# Designing a nanobody against a Pseudomonas DUF2513 domain-containing protein

Target sequence: MVRDKNFAKSILQFVEMHDQSRGVNTDMAKLALINYPAMGDSFNYHLDLLVGGGYLRREFTADHAQSFLLLTWTGHDLLETL

Starting nanobody, numbered sequentially like the target: QVQLQESGGGSVQAGGSLRLSCVASGSVLYIFYMDWYRQAPGKQRELVAGINVVGYTIYGDFVKGRFTISRDNAKNTVYLQMDSLKPEDTAVYYCAARVLISGDKVELYWGHGTQVTVSS

Predicted starting complex, target first:
Amino acid sequence: MVRDKNFAKSILQFVEMHDQSRGVNTDMAKLALINYPAMGDSFNYHLDLLVGGGYLRREFTADHAQSFLLLTWTGHDLLETL
Amino acid sequence: QVQLQESGGGSVQAGGSLRLSCVASGSVLYIFYMDWYRQAPGKQRELVAGINVVGYTIYGDFVKGRFTISRDNAKNTVYLQMDSLKPEDTAVYYCAARVLISGDKVELYWGHGTQVTVSS
Repeated sequence: MVRDKNFAKSILQFVEMHDQSRGVNTDMAKLALINYPAMGDSFNYHLDLLVGGGYLRREFTADHAQSFLLLTWTGHDLLETL
Repeated sequence: QVQLQESGGGSVQAGGSLRLSCVASGSVLYIFYMDWYRQAPGKQRELVAGINVVGYTIYGDFVKGRFTISRDNAKNTVYLQMDSLKPEDTAVYYCAARVLISGDKVELYWGHGTQVTVSS
């Protein structure tokens, strides 16, 4: 997998645009940002990079069935430079 | 409740250009992405280009560099600018959109298609 900065920006933008008190549902973000199922690995790859880098925070429900994405302070900063 | 209408198809000589349009109408709350697909006789439908809600674009390997997708959110319209057309581009071109209908209901809609014919 190769890092695509424009796609990573798409994830940050979507989370910023649709942020609610609990953040953005990860499954909904995936559905909104990938045009067909084969892109699912690219979404997971970029999400892992953004969470691992501290630009997004991922919070799971108690049963781990769902998760939500929150844009961090440094995530906002990164989005402004992209 | 959502309808997609393609336009701009037609006949053109090889090397020519066409611009396709697709307008989404009806009870549209939010459009996640809009895509163009094509299907030639005897072939499977294939992705030509797509554009998501934040403007990220994808292209099928065979069309990269010759076609450009763009989107006008105010008009719920997607465009496909097709340049340097080849006879192999002859197909019916379909618009598709993934649309949020209610708070958590997401549906995929297809247009009826527009014919593009490229002659030698």

All structures and binding changes here are computed, not measured, and reflect how a structure prediction model judges each variant's interface.

## Step 1: F32W

F32W is predicted to impair binding. In CDR1, the binder's F32 rests against target M28 and A32. With tryptophan, the model cannot place the nanobody reliably, perhaps because the larger ring fits poorly in this sequence context.

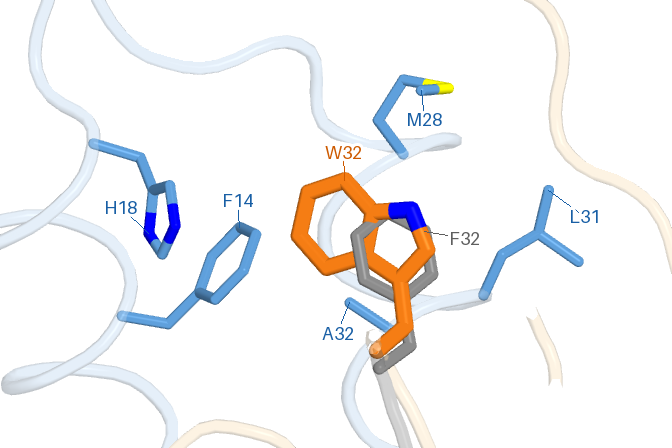
F32W near target F14, M28, L31 and A32, with the old side chain in gray, the new one in orange and target residues in blue. Only one of the repeated predictions is pictured each time, with dashes for its possible hydrogen bonds; the text follows the consensus of the predictions, so the two can differ.

## Step 2: V53I

V53I leaves predicted affinity about the same. Both side chains at this CDR2 position lie against target F14, so the extra carbon finds no new partner. The binder's I58 loses contact with target M39.

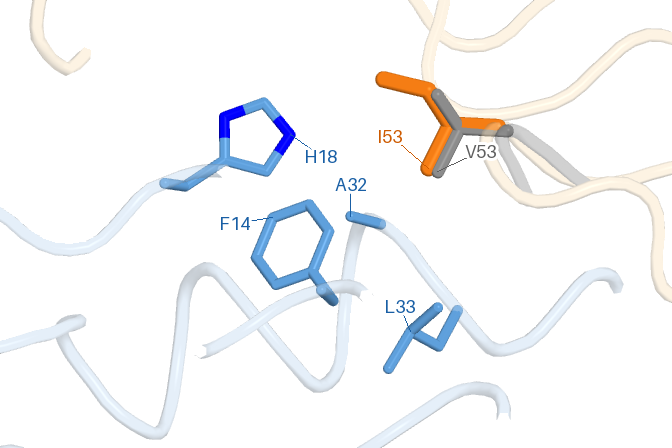
V53I beside target F14, H18, A32 and L33.

## Step 3: N52S

Predicted binding is weaker with N52S. The CDR2 asparagine hydrogen-bonds to the backbone of target L33, whereas the serine variant has no dependable docking position. Serine is also polar, but may be too short to fill the same role.

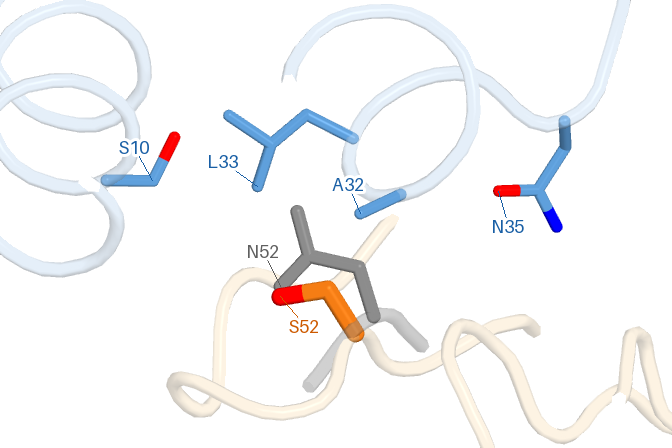
N52S near target S10, A32, L33 and N35.

## Step 4: D104G

D104G is predicted to be harmless. This CDR3 aspartate only grazes target M28, and glycine makes no lasting contact. The binder's V106 also loses its hold on M28, at no evident cost.

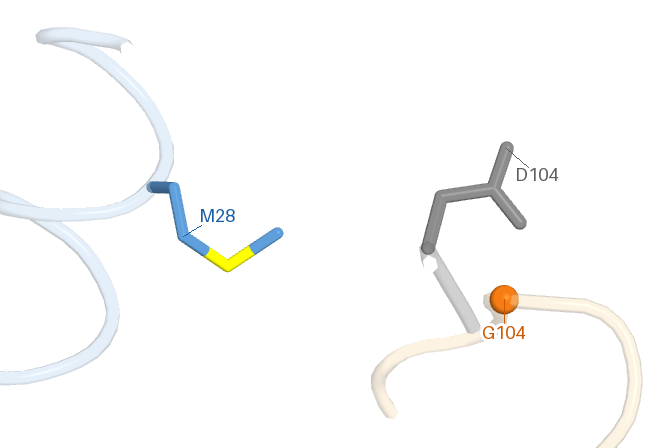
D104G with target M28.

## Step 5: Y56W

Predicted affinity falls with Y56W. In CDR2, the tyrosine hydrogen-bonds to target D4 and lies against D4, N6 and F7. Tryptophan leaves the modelled complex uncertain. It is aromatic too, but its greater width and lack of a hydroxyl may spoil the fit.

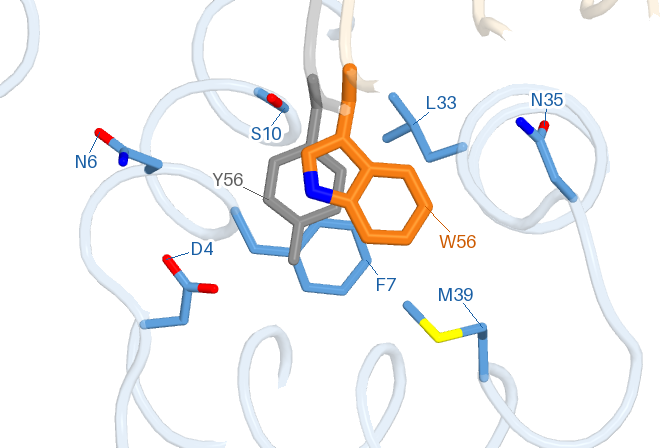
Y56W near target D4, N6, F7 and S10.

## Step 6: R98A

R98A scores below the parent sequence, and no reliable binding mode emerges. This CDR3 arginine merely brushes target L31, so its contacts do not explain the loss.

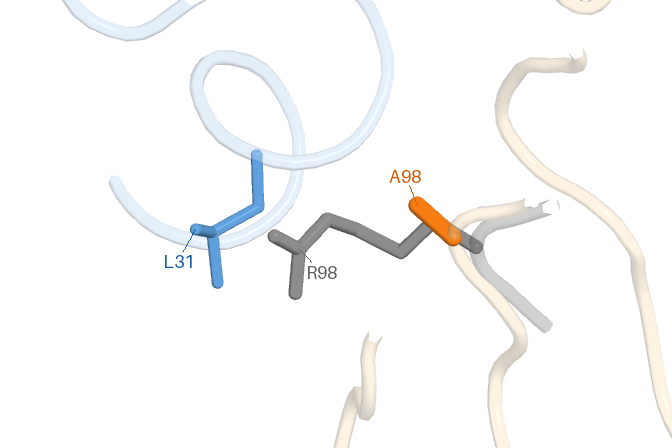
R98A with target L31.

## Step 7: Y30E

Y30E is predicted to improve binding. Tyrosine and glutamate at this CDR1 position both touch and hydrogen-bond to target H18. The partner is unchanged, but a carboxylate may suit histidine better, particularly if the ring carries some positive charge. Y30E is carried forward into the parent sequence.

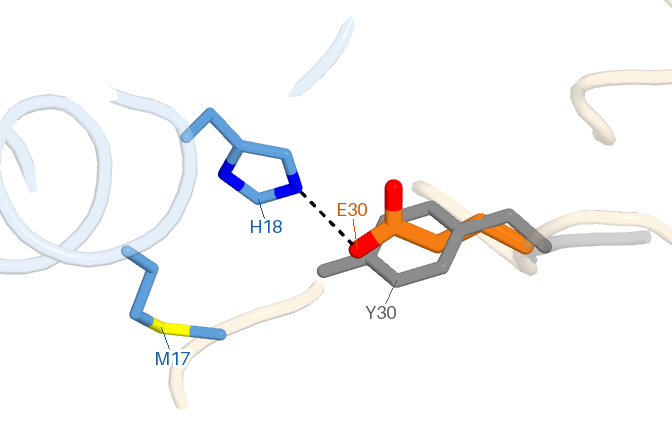
Y30E beside target M17 and H18.

## Step 8: V54A

V54A scores level with the parent sequence. The CDR2 valine touches target S10, Q13 and F14, while alanine reaches only S10. New contacts may compensate: the binder's F32 and R98 meet target L31, and its V53 meets target A32.

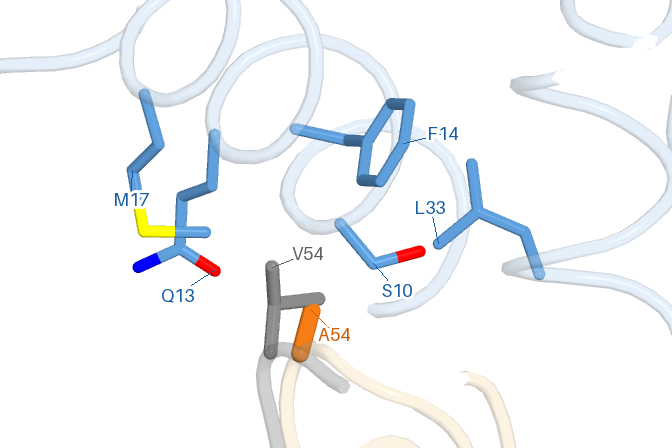
V54A near target S10, Q13 and F14.

## Step 9: Y33V

Predicted affinity rises sharply with Y33V. The CDR1 tyrosine lies against target I34 and N35 and hydrogen-bonds to the N35 backbone. Valine keeps only the packing against N35.

The gains appear elsewhere. The binder's F32 reaches target L31, and its V53 settles against target A32, forming a hydrogen bond between the two backbones. Removing the bulky ring plausibly lets the neighbouring residues seat better. The parent sequence now carries Y30E+Y33V.

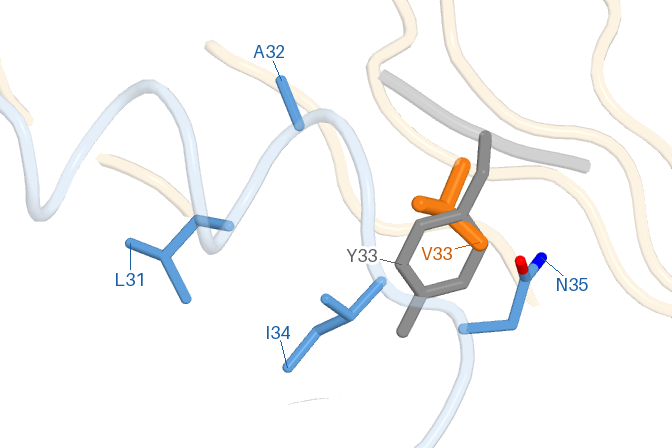
Y33V beside target L31, A32, I34 and N35.

## Step 10: V33P

Predicted binding holds steady with V33P. Proline touches target A32 and I34 as well as the N35 that valine contacts. The added contacts bring no clear benefit, consistent with compactness being what matters here. Valine stays.

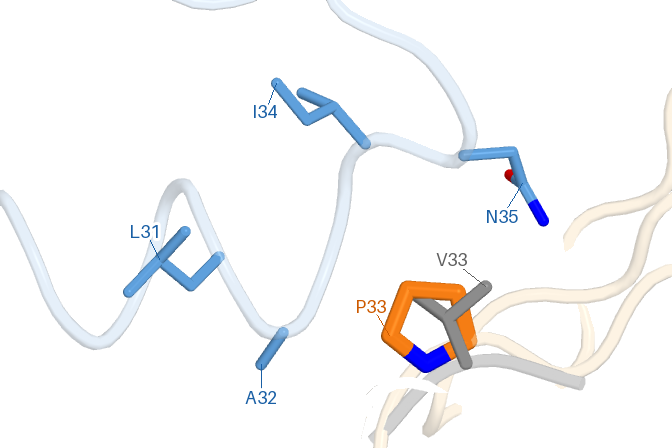
V33P beside target L31, A32, I34 and N35.

## Step 11: L29R

L29R is predicted to be harmless. Neither leucine nor arginine at this CDR1 position engages the target consistently, which probably explains why the new charge matters so little.

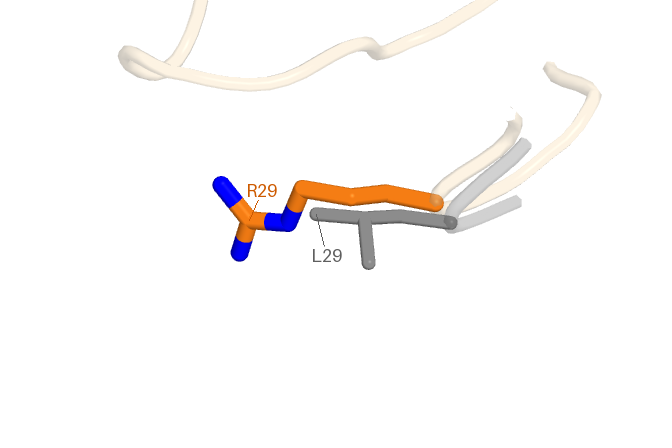
L29R, with no target residue close enough to draw.

## Step 12: Y56S

Y56S is predicted to impair binding severely. The tyrosine's hydrogen bond to target D4 and its packing against D4, N6 and F7 give way to a glancing contact with S10. The binder's I58 also loses target M39. Together with Y56W, this suggests that neither a hydroxyl nor a ring suffices alone: tyrosine supplies both, with suitable reach.

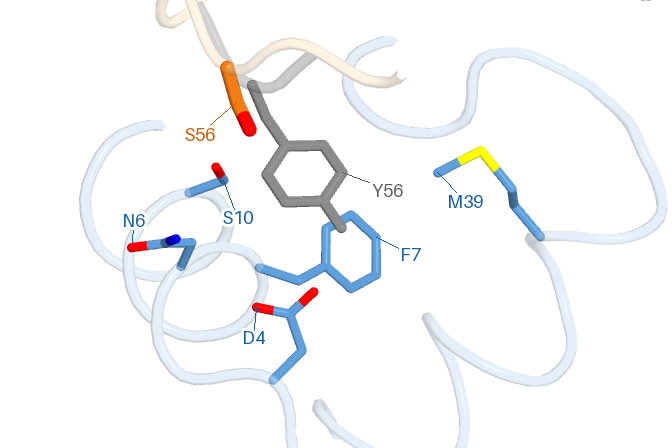
Y56S near target D4, N6, F7, S10 and M39.

## Step 13: F32W

On the Y30E+Y33V parent sequence, F32W leaves predicted affinity essentially unchanged. Both rings contact target F14, M28, L31 and A32, although the binder's V106 loses target L31. The edit that was predicted to be harmful in step 1 is now tolerated, so its effect depends on the surrounding sequence. Phenylalanine stays.

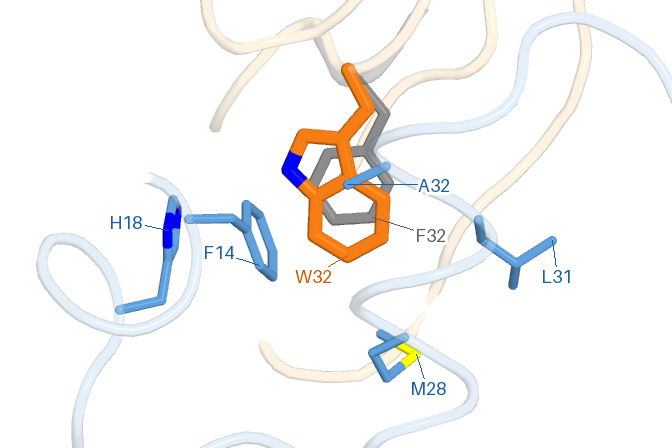
F32W beside target F14, M28, L31 and A32.

## Step 14: V53P

V53P scores about the same as the parent sequence. Proline keeps valine's packing against target F14 and A32 and adds L33, but the backbone hydrogen bond to A32 disappears. The binder's V33 also gains target L33, while its F32 loses target L31 and its N52 no longer hydrogen-bonds to target L33. The new packing may offset these losses.

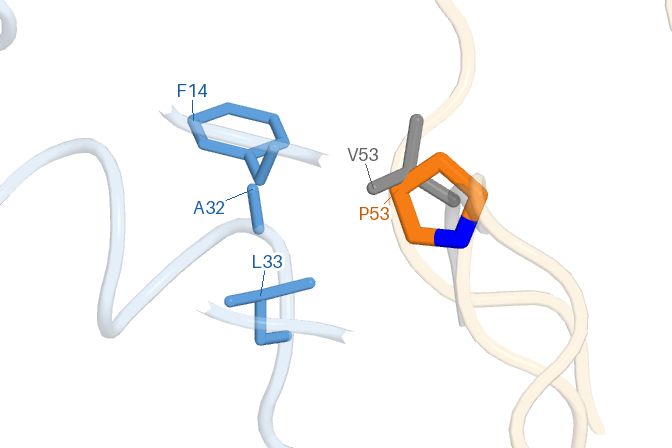
V53P beside target F14, A32 and L33.

## Step 15: F32I

Predicted binding is much weaker with F32I. Of phenylalanine's target partners, isoleucine retains F14 and A32 but misses M28 and L31. The binder's N52 loses target L33, and its V53 loses target F14.

New hydrogen bonds, from binder Y37 to the target N35 backbone and from binder N52 to target S10, do not make up the difference. A broad aromatic face seems necessary to span this hydrophobic patch.

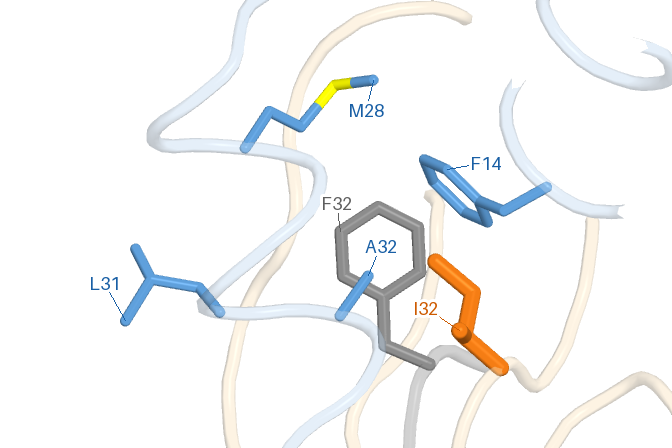
F32I near target F14, M28, L31 and A32.

## Step 16: D35I

Predicted affinity falls steeply with D35I. The binder's D35, in CDR1, touches and hydrogen-bonds to target N35. With isoleucine, the model finds no convincing arrangement of the complex. A hydrocarbon side chain cannot form that bond and may leave the target's polar groups unsatisfied.

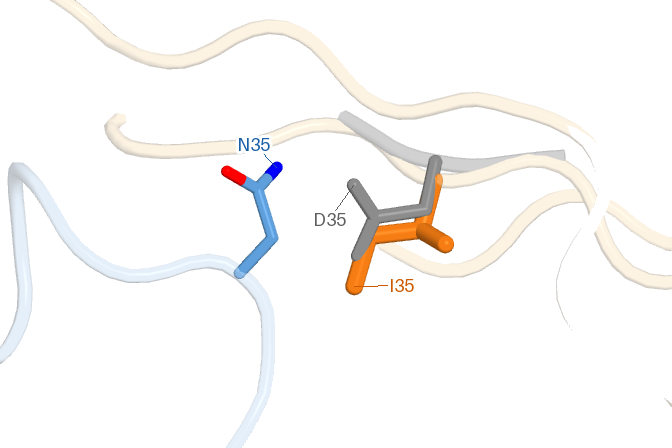
D35I near target N35, with the variant laid onto the earlier design's pose.

## Step 17: G103D

G103D has no clear effect on predicted binding. Glycine and aspartate alike only skim target M28, suggesting that this CDR3 position is peripheral.

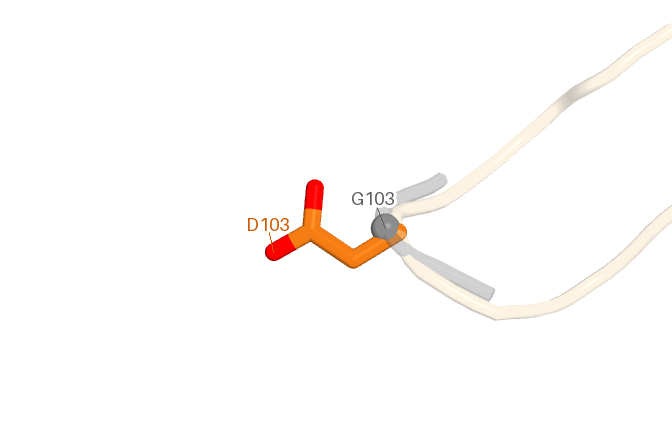
G103D, with no target residue close enough to draw.

## Step 18: N52F

N52F scores far below the parent sequence. Asparagine nestles against target L33 and hydrogen-bonds to its backbone, while phenylalanine yields no trustworthy complex. The ring may crowd the site, and it cannot donate that bond. Since V53P loses the same bond without penalty, asparagine's size and shape probably matter too.

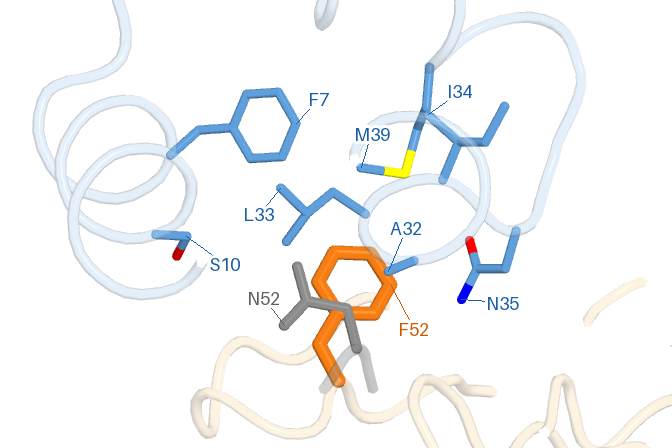
N52F near target S10, A32, L33 and N35.

## The final design: Y30E+Y33V

The best design overall carries Y30E+Y33V. Its predicted binding is far stronger than that of the starting nanobody, and its interface is modelled with confidence.

Final sequence: QVQLQESGGGSVQAGGSLRLSCVASGSVLEIFVMDWYRQAPGKQRELVAGINVVGYTIYGDFVKGRFTISRDNAKNTVYLQMDSLKPEDTAVYYCAARVLISGDKVELYWGHGTQVTVSS

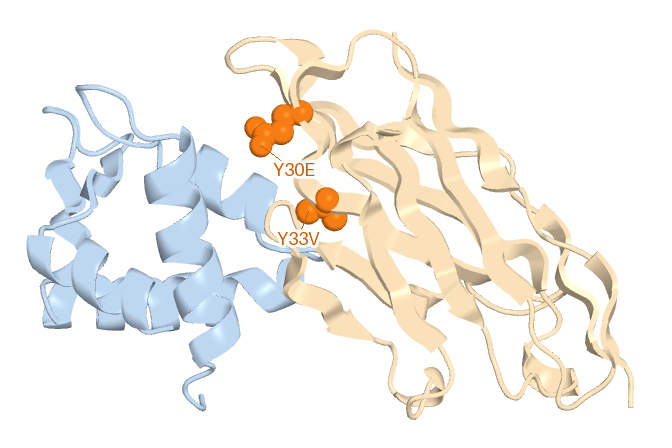
The final complex, with the target in pale blue, the binder in pale orange and the Y30E and Y33V side chains as orange spheres.

## What this target wants from a binder

In CDR1, the predictions favor an aromatic residue at position 32 to cover target F14, M28, L31 and A32. Phenylalanine suits both backgrounds examined, and tryptophan only the later one. They also favor glutamate at 30 facing target H18, compact valine or proline at 33, and aspartate at 35 pairing with target N35.

In CDR2, they favor asparagine at 52 against target L33 and tyrosine at 56 against target D4, N6 and F7. Position 53 accepts valine, isoleucine or proline against target F14.

In CDR3, arginine at 98 appears worth keeping. In the final model it hydrogen-bonds to the backbone of target L31 and I34, which may account for its importance. The binder's L47, I58 and V106 add hydrophobic packing, though none is edited here, and its positions 29, 54, 103 and 104 tolerate the edits tried.

The predictions argue against tyrosine's bulk at binder position 33, an aliphatic replacement at 32, a hydrophobic one at 35, alanine at 98, and either shrinking or enlarging the side chains at 52 and 56.